# Reading a minibinder's interface with a fimbrial adhesion domain

A tryptophan, with its broad indole ring, is the most distinctive residue of this site on a fimbrial-type adhesion domain-containing protein from Enterobacterales. We approach this target with an 86-residue minibinder.

Target sequence: MRPSGYINTPITRGGSAPDDPRYFTWDIIAGNDSIFTSGTCAINDGKNIDIDFGQIPEWHLSASAAASRYQRRVNVPYRCKSPVSMPIKITLSADASPFSDSAIMTSNQNLGVEMYYENQQIKPGDSIRTELQSGLGSSDLNFVLVKKSSVAVSKGPFNGSAVLVMSAD

Starting binder sequence: SKHVKALYDLAKEDIDFDDFMKKLQGIMIDFVKKNFSGKSEKERDALIEEINLILIRKGDELIDEPNAKKKMVKILKILFKEALNQ

The predicted pose of the binder on its target:
């Protein structure tokens, strides 16, 4: 079995003090498996996808992704050395938040990150279905910061991580 | 009422707008939990989030205006009254 890739996403500080940022970093290393027999494939050219929400006033946080002002859109390219054309899955491998099975866990147990593909939520453990065309593909992803409903969120930096894993569909 | 008195006291505090909004949201959450204790937790959470979306929008509109804190308190008082009349 080939090693799977992983993502760390920087999520900078929540709350009212603006000058102490931390990072939520996505490290994406494309997992090759036996179905890509003729070449190496990479997600984001083997580079991390860093998603920095910046400094966040605590009162801006919402439990609703639709109302969240803290969204980050990222184009994630897929590239194989071999010019294969085939259907693929991109699986979101991440721990779910303690307050929602739909949100990626962060170091703040009342904060989570939701991932969207084509306006559909991709939950931890679920997959995007897409394709390679001559060894190339991409997905436009949207990462949305959400909080647990009806609670205060502690001030300070937070971070999280997730892994995107490519496989045959 | 106790929550209305807390709103007026909050408007007088010498704190920045971000800390004011955090405390305002705390008063709103406590109001819903105490005045709608006969509803389910899911129903209270839905009401809290509905009110909070309004507070976020109005906070952004008013943050740089004169008397922003007083205006926000007036808005939340109205929302309390409307919630109780449903």
């Amino acid at each position: 079995m080939r090693p799977s890739g992983y993502i760390n996403t920087p999520i900078t500080r929540g709350g009212s003090a603006p000058d102490d940022p931390r990072y939520f970093t996505w490290d994406i290393i494309a997992g090759n498996d036996s179905i890509f027999t003729s070449g190496t494939c990479a997600i984001n050219d083997g580079k991390n996808i860093d998603i920095d929400f910046g400094q966040i006033p605590e009162w801006h946080l919402s439990a609703s992704a639709a109302a969240s002002r803290y969204q980050r859109r990222v184009n994630v390219p897929y590239r194989c050395k071999s010019p294969v054309s085939m259907p693929i899955k991109i699986t979101l491998s991440a721990d779910a938040s303690p307050f929602s099975d739909s949100a990626i866990m962060t170091s703040n147990q009342n904060l989570g990150v939701e991932m969207y593909y084509e306006n559909q939520q991709i939950k931890p453990g679920d997959s995007i279905r897409t394709e390679l065309q001559s060894g190339l593909g991409s997905s436009d992803l949207n990462f949305v910061l959400v909080k647990k409903s009806s609670v205060a969120v502690s001030k300070g930096p937070f971070n999280g991580s997730a892994v995107l894993v490519m496989s045959a569909d | 009422s106790k929550h209305v008195k807390a709103l007026y006291d909050l408007a007088k505090e010498d704190i920045d707008f971000d800390d004011f909004m955090k405390k305002l949201q705390g008063i709103m959450i406590d109001f819903v939990k105490k005045n709608f204790s006969g509803k389910s937790e899911k129903e209270r959470d839905a009401l809290i989030e509905e009110i909070n979306l309004i507070l976020i929008r109005k906070g952004d509109e008013l943050i740089d205006e004169p008397n922003a804190k007083k205006k926000m308190v007036k808005i939340l008082k109205i929302l309390f009254k409307e919630a109780l009349n449903q």

That tryptophan is the target's Trp59. At the start, the binder surrounds it with Phe17, Asp18, Met21 and Gln25 from helix 2, and Ile56 and Asp60 from helix 3. Both helices also reach the target loop running from Ser149 to Lys155.

Every structure and every effect on binding here is a computer prediction, not a measurement. Each design is made from, and compared with, the best one so far, called the working design. All changes are to the binder.

## 1. Positions 18, 19 and 22

Problem: What does changing aspartate 18 to phenylalanine, aspartate 19 to glutamate and lysine 22 to glutamine do to binding?

Solution: It greatly impairs predicted binding, so the starting design stays. In helix 2, Asp18 hydrogen-bonds to the target's Trp59, while Asp19 and Lys22 form salt bridges with the target's Lys155 and Glu58, respectively. Phenylalanine cannot make that hydrogen bond, and glutamine has no charge. Either loss may matter, but the variant has no reliable placement on the target to inspect.

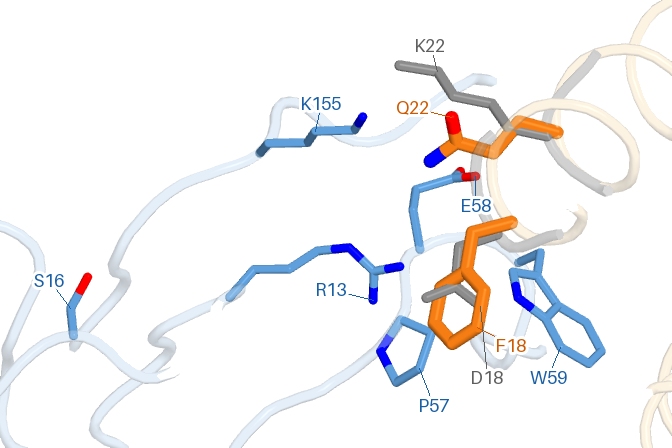
Aspartate 18 to phenylalanine and lysine 22 to glutamine, with old side chains gray, new ones orange, and target residues including Glu58, Trp59 and Lys155 blue. In every panel, a dashed line is a polar contact in that particular model; the text follows the consensus of the predictions, so the two can differ.

## 2. Positions 18, 19 and 49

Problem: Is the variant with aspartate 18 to alanine, aspartate 19 to tyrosine and glutamate 49 to alanine predicted to be the better binder?

Solution: No, it is predicted to be far worse and is dropped. Glu49, in helix 3, rests against the target's Ala63 and hydrogen-bonds to its Ser149. Removing three carboxylates plausibly loosens both helices from the site, though the blame cannot be divided.

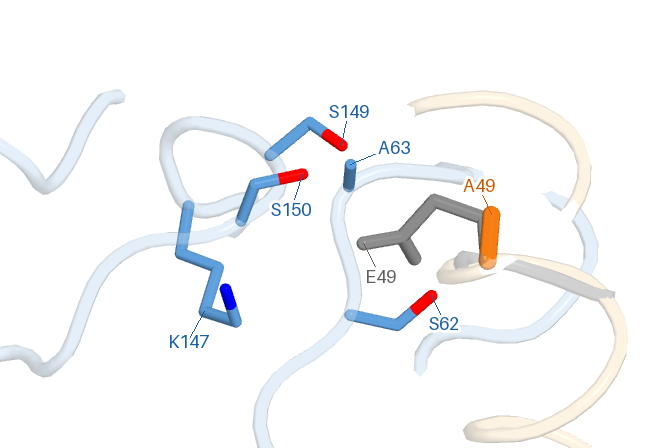
Glutamate 49 to alanine, overlaid on the earlier pose near the target's Ser62, Ala63 and Ser149.

## 3. Positions 21 and 33

Problem: What verdict would you give methionine 21 to tyrosine with lysine 33 to tryptophan?

Solution: Unfavourable; predicted binding falls sharply, and neither is kept. In helix 2, Met21 lies against the target's Trp59, whereas Lys33 only grazes its Ser150. A rigid tyrosine may not fit where flexible methionine does, but the bulky new tryptophan could also be responsible.

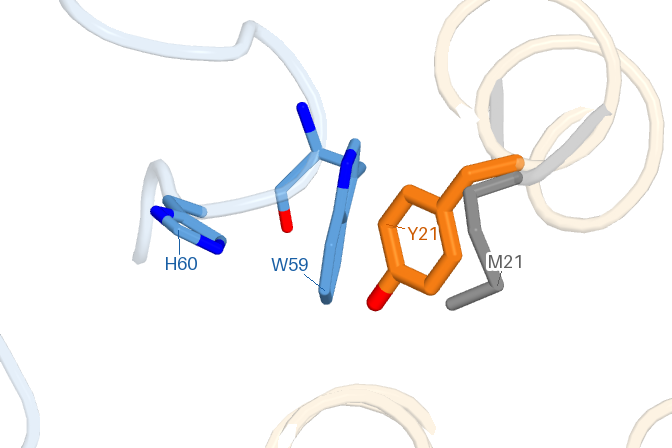
Methionine 21 to tyrosine, overlaid on the earlier pose beside the target's Trp59 and His60.

## 4. Positions 25, 49 and 55

Problem: How do glutamine 25 to lysine, glutamate 49 to arginine and leucine 55 to phenylalanine affect binding?

Solution: They severely impair modelled binding and are discarded. Gln25 hydrogen-bonds to the backbone of the target's Trp59, a residue that Leu55 in helix 3 just brushes. The variant's position is uncertain, but its two new positive charges may be unwelcome near the target's Lys147.

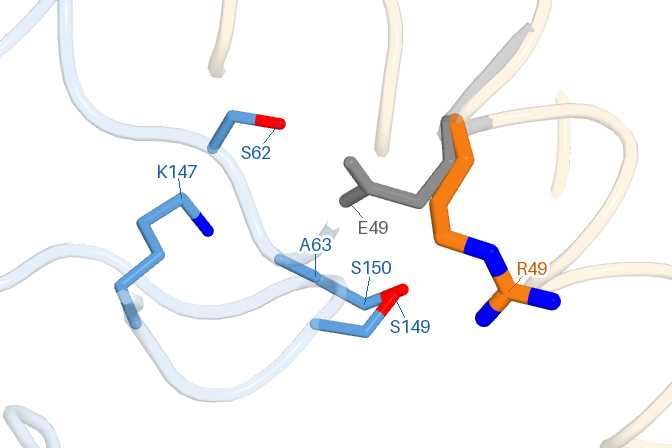
Glutamate 49 to arginine, overlaid on the earlier pose near the target's Ala63, Lys147 and Ser149.

## 5. Position 22

Problem: Is the lysine 22 to tyrosine variant predicted to be the better binder?

Solution: Yes, it is predicted better and becomes the working design. Lys22 pairs with the target's Glu58 but also sits near its positively charged Lys155. Tyrosine gives up the salt bridge and lies against the target's Glu58, Ala152 and Lys155. Nearby, the binder's Gln25 leaves the target's Trp59 for Ala152, and the binder's Ile29 gains contact with the target's Val151. Relief of the repulsion between the lysines is a plausible reason for the gain.

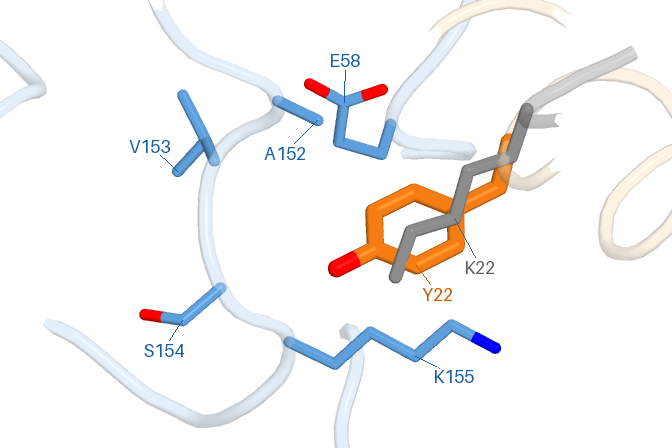
Lysine 22 to tyrosine among the target's Glu58, Ala152 and Lys155.

## 6. Position 49

Problem: What verdict would you give glutamate 49 to serine?

Solution: Unfavourable; computed binding drops steeply, so glutamate stays. In the working design, Glu49 hydrogen-bonds to the target's Ser62 and to the backbone of its Ala63. Serine is neutral and probably too short to reach this loop. Because the change comes alone, it points directly to position 49 as sensitive.

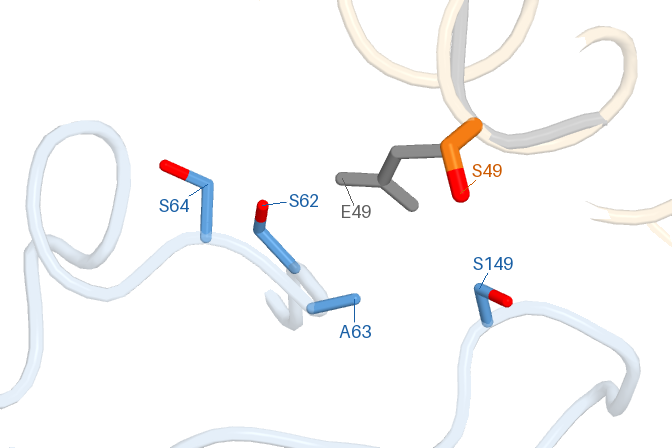
Glutamate 49 to serine, overlaid on the earlier pose near the target's Ser62, Ala63 and Ser64.

## 7. Positions 18 and 60

Problem: What do aspartate 18 to arginine and aspartate 60 to leucine do to binding?

Solution: They greatly weaken predicted binding and are set aside. Asp18 touches the target's Pro57 and hydrogen-bonds to its Trp59, while Asp60 forms a salt bridge with the target's Arg69. Arginine reverses one charge and leucine erases the other, so either could undo a useful polar contact.

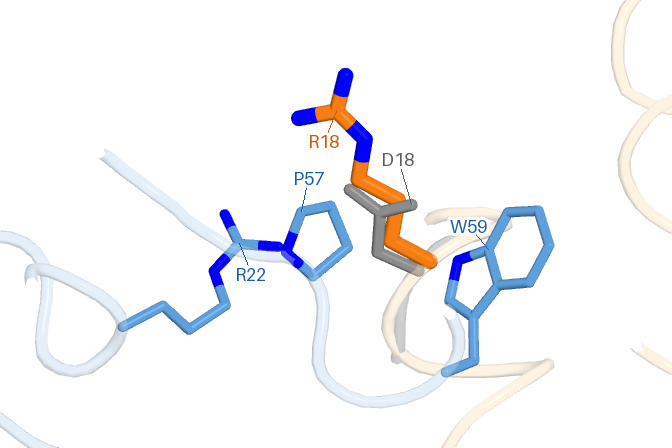
Aspartate 18 to arginine, overlaid on the earlier pose near the target's Arg22, Pro57 and Trp59.

## 8. Position 22

Problem: Is the tyrosine 22 to glycine variant predicted to be the better binder?

Solution: No, it is predicted comparable, and Tyr22 stays. The ring's contacts vanish, leaving glycine only a glancing touch with the target's Trp59. The binder's Gln25 returns from the target's Ala152 to Trp59 and regains its hydrogen bond, which may compensate. The result also suggests that design 5 owes more to losing lysine than to gaining a ring.

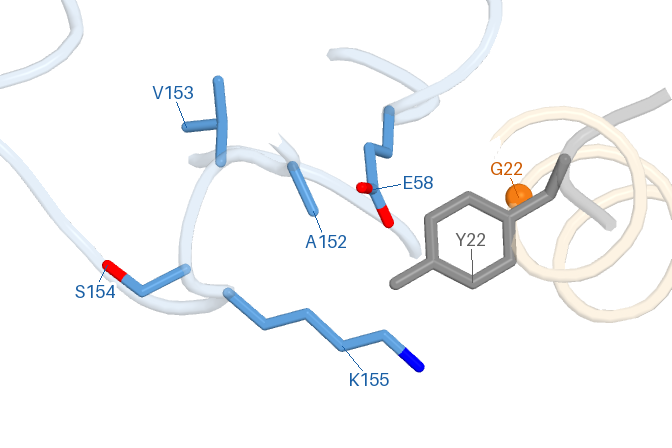
Tyrosine 22 to glycine beside the target's Glu58, Ala152 and Lys155.

## 9. Positions 8 and 25

Problem: What verdict would you give tyrosine 8 to aspartate with glutamine 25 to glutamate?

Solution: Favourable; predicted binding goes up, and both enter the working design. Glu25 keeps glutamine's contact with the target's Ala152 and adds a salt bridge to its Lys147. That may outweigh sitting near the target's negative Glu58 and losing a hydrogen bond from the binder's Lys33 to the target's Ser150 backbone. Position 8, in helix 1, has no lasting target contact before or after, but its contribution cannot be excluded.

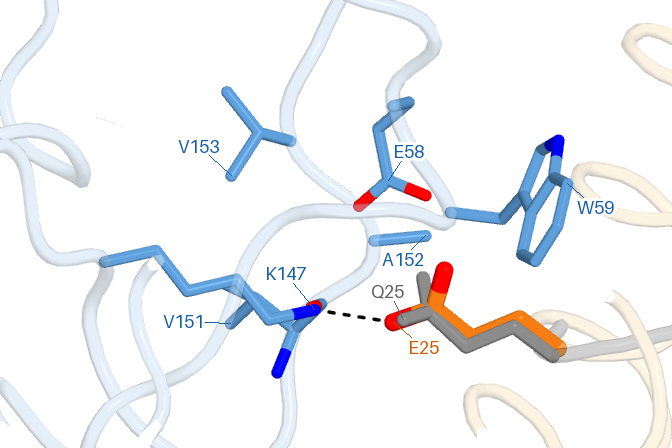
Glutamine 25 to glutamate among the target's Glu58, Lys147 and Ala152.

## 10. Positions 23 and 65

Problem: How do lysine 23 to arginine and glutamate 65 to glutamine affect binding?

Solution: They leave computed binding about unchanged and are not adopted. Position 23 is in helix 2 and position 65 in a loop. Neither engages the target steadily with either side chain, which probably explains the flat result.

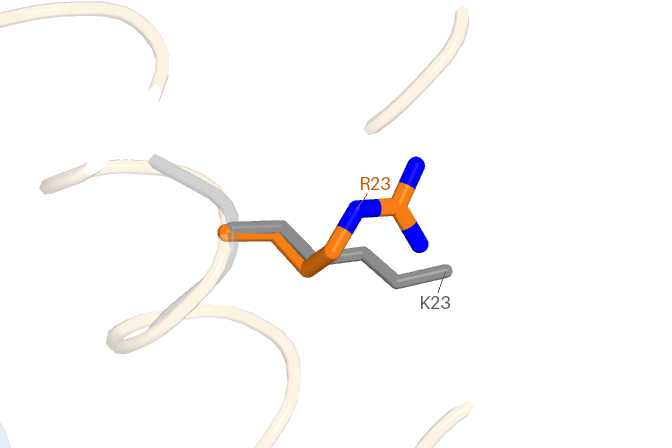
Lysine 23 to arginine, with no target residue close enough to draw.

## 11. Positions 22 and 45

Problem: Is the variant with tyrosine 22 to glutamate and aspartate 45 to tyrosine predicted to be the better binder?

Solution: No, it is predicted far worse and is dropped. Asp45, in helix 3, hydrogen-bonds with the target's Ser149 and Ser150, and tyrosine might crowd that loop. Since glycine is tolerated at position 22, losing the ring seems an insufficient explanation, but glutamate there could repel the target's Glu58.

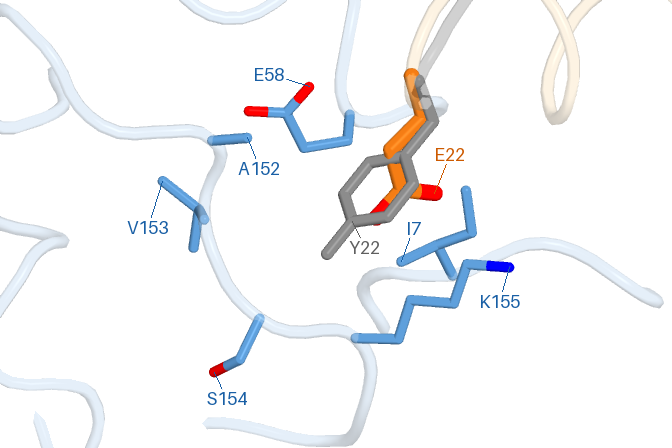
Tyrosine 22 to glutamate, overlaid on the earlier pose near the target's Glu58, Ala152 and Lys155.

## 12. Positions 19, 28 and 57

Problem: What verdict would you give aspartate 19 to glutamate, methionine 28 to arginine and arginine 57 to aspartate?

Solution: Favourable; modelled binding rises, and all three are carried forward. The longer Glu19 keeps the salt bridge to the target's Lys155. Positions 28 and 57, in helices 2 and 3, have no persistent target contact in either form. The binder's Tyr22 gains a hydrogen bond to the target's Val153 backbone. Meanwhile, the binder's Ile29 and Asp60 lose contact with the target's Ala152 and Trp59, respectively, and Glu49 loses its hydrogen bond to the target's Ser62. These mixed shifts do not clearly explain the gain.

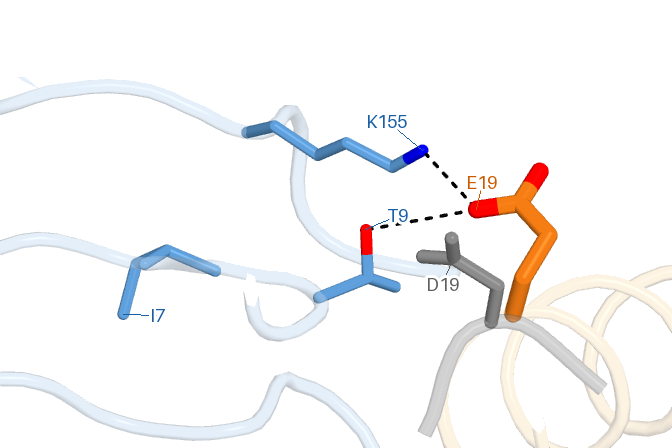
Aspartate 19 to glutamate near the target's Ile7, Thr9 and Lys155.

## 13. Position 23

Problem: What does lysine 23 to arginine do to binding on its own?

Solution: It leaves predicted binding much the same, so lysine stays. As in design 10, the charge is preserved and neither side chain holds a contact with the target.

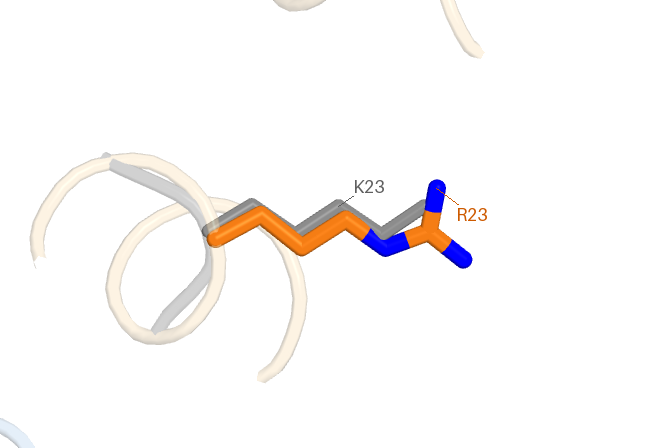
Lysine 23 to arginine, with no target residue within drawing range.

## 14. Positions 17, 22 and 49

Problem: Is the variant with phenylalanine 17 to alanine, tyrosine 22 to arginine and glutamate 49 to lysine predicted to be the better binder?

Solution: No, it is predicted much worse and is discarded. No dependable complex emerges, and each change is suspect. Alanine removes a ring that leans on the target's Trp59, and arginine restores positive charge near its Lys155. Lysine cannot accept the hydrogen bonds that Glu49 now receives from the backbone of the target's Ala63 and Ser64.

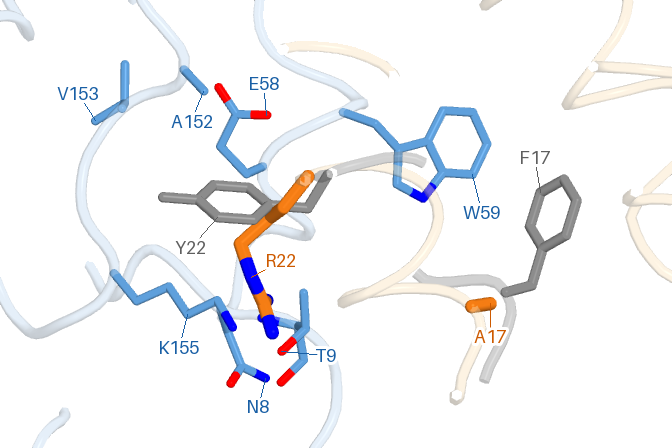
Tyrosine 22 to arginine and phenylalanine 17 to alanine, overlaid on the earlier pose near the target's Glu58, Trp59 and Lys155.

## 15. Position 50

Problem: What verdict would you give glutamate 50 to lysine?

Solution: Neutral; expected binding is about flat, and the working design stands. Although it neighbours Glu49 in helix 3, position 50 makes no sustained target contact with either residue. A helix turns about 100 degrees per residue, so adjacent side chains can have very different roles.

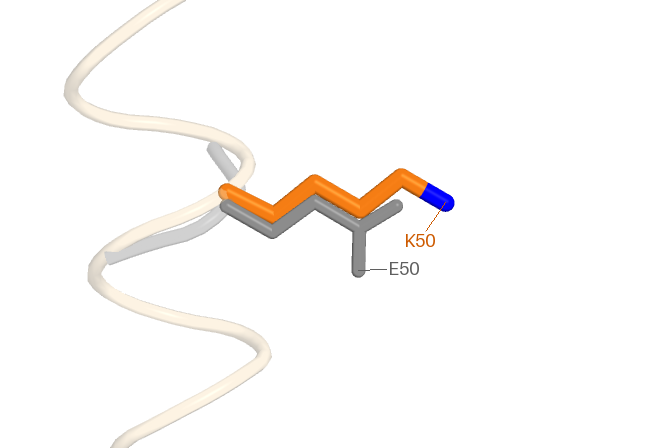
Glutamate 50 to lysine, with no target residue near enough to show.

## 16. Positions 18, 48 and 49

Problem: What do aspartate 18 to serine, isoleucine 48 to asparagine and glutamate 49 to histidine do to binding?

Solution: They severely impair predicted binding and are not kept. Asp18 nestles against the target's Thr9, Pro57 and Trp59, and Ile48 in helix 3 meets its Ser150. Losing Glu49 could be enough, judging from design 6, but these three changes are not separated.

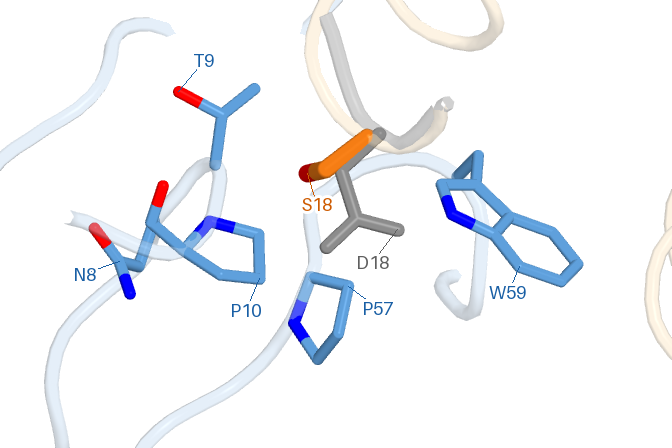
Aspartate 18 to serine, overlaid on the earlier pose near the target's Thr9, Pro57 and Trp59.

## What this target wants

The best overall is design 12, predicted to bind far better than the start. It carries tyrosine 8 to aspartate, aspartate 19 to glutamate, lysine 22 to tyrosine, glutamine 25 to glutamate, methionine 28 to arginine and arginine 57 to aspartate.

Final binder sequence: SKHVKALDDLAKEDIDFDEFMYKLEGIRIDFVKKNFSGKSEKERDALIEEINLILIDKGDELIDEPNAKKKMVKILKILFKEALNQ

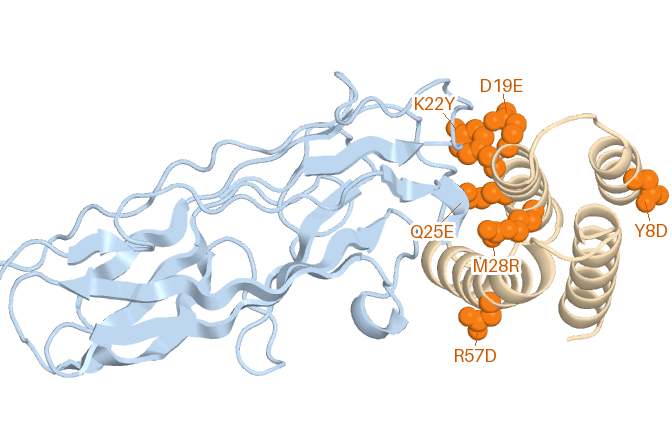
The whole final complex, with the target pale blue, the binder pale orange and side chains that differ from the start as orange spheres.

The predictions favour a binder that covers the target's Trp59 with hydrophobic Phe17 and Met21 and offers it a hydrogen bond from Asp18. Around that centre, acidic binder residues at 19, 25 and 60 pair with the target's Lys155, Lys147 and Arg69, respectively. Support for these positions comes from contacts and combined changes only.

Single changes speak more directly. Binder position 49 favours glutamate, whose long acidic side chain reaches the backbone of the target's Ala63 and Ser64. Position 22 favours an uncharged residue between the target's Glu58 and Lys155, with tyrosine and glycine comparable. Binder positions 23 and 50 tolerate the changes tried. The predictions argue against replacing Glu49 or putting lysine at 22 and, less directly, against other charges at 22 or disturbing the binder's Phe17, Asp18 and Met21.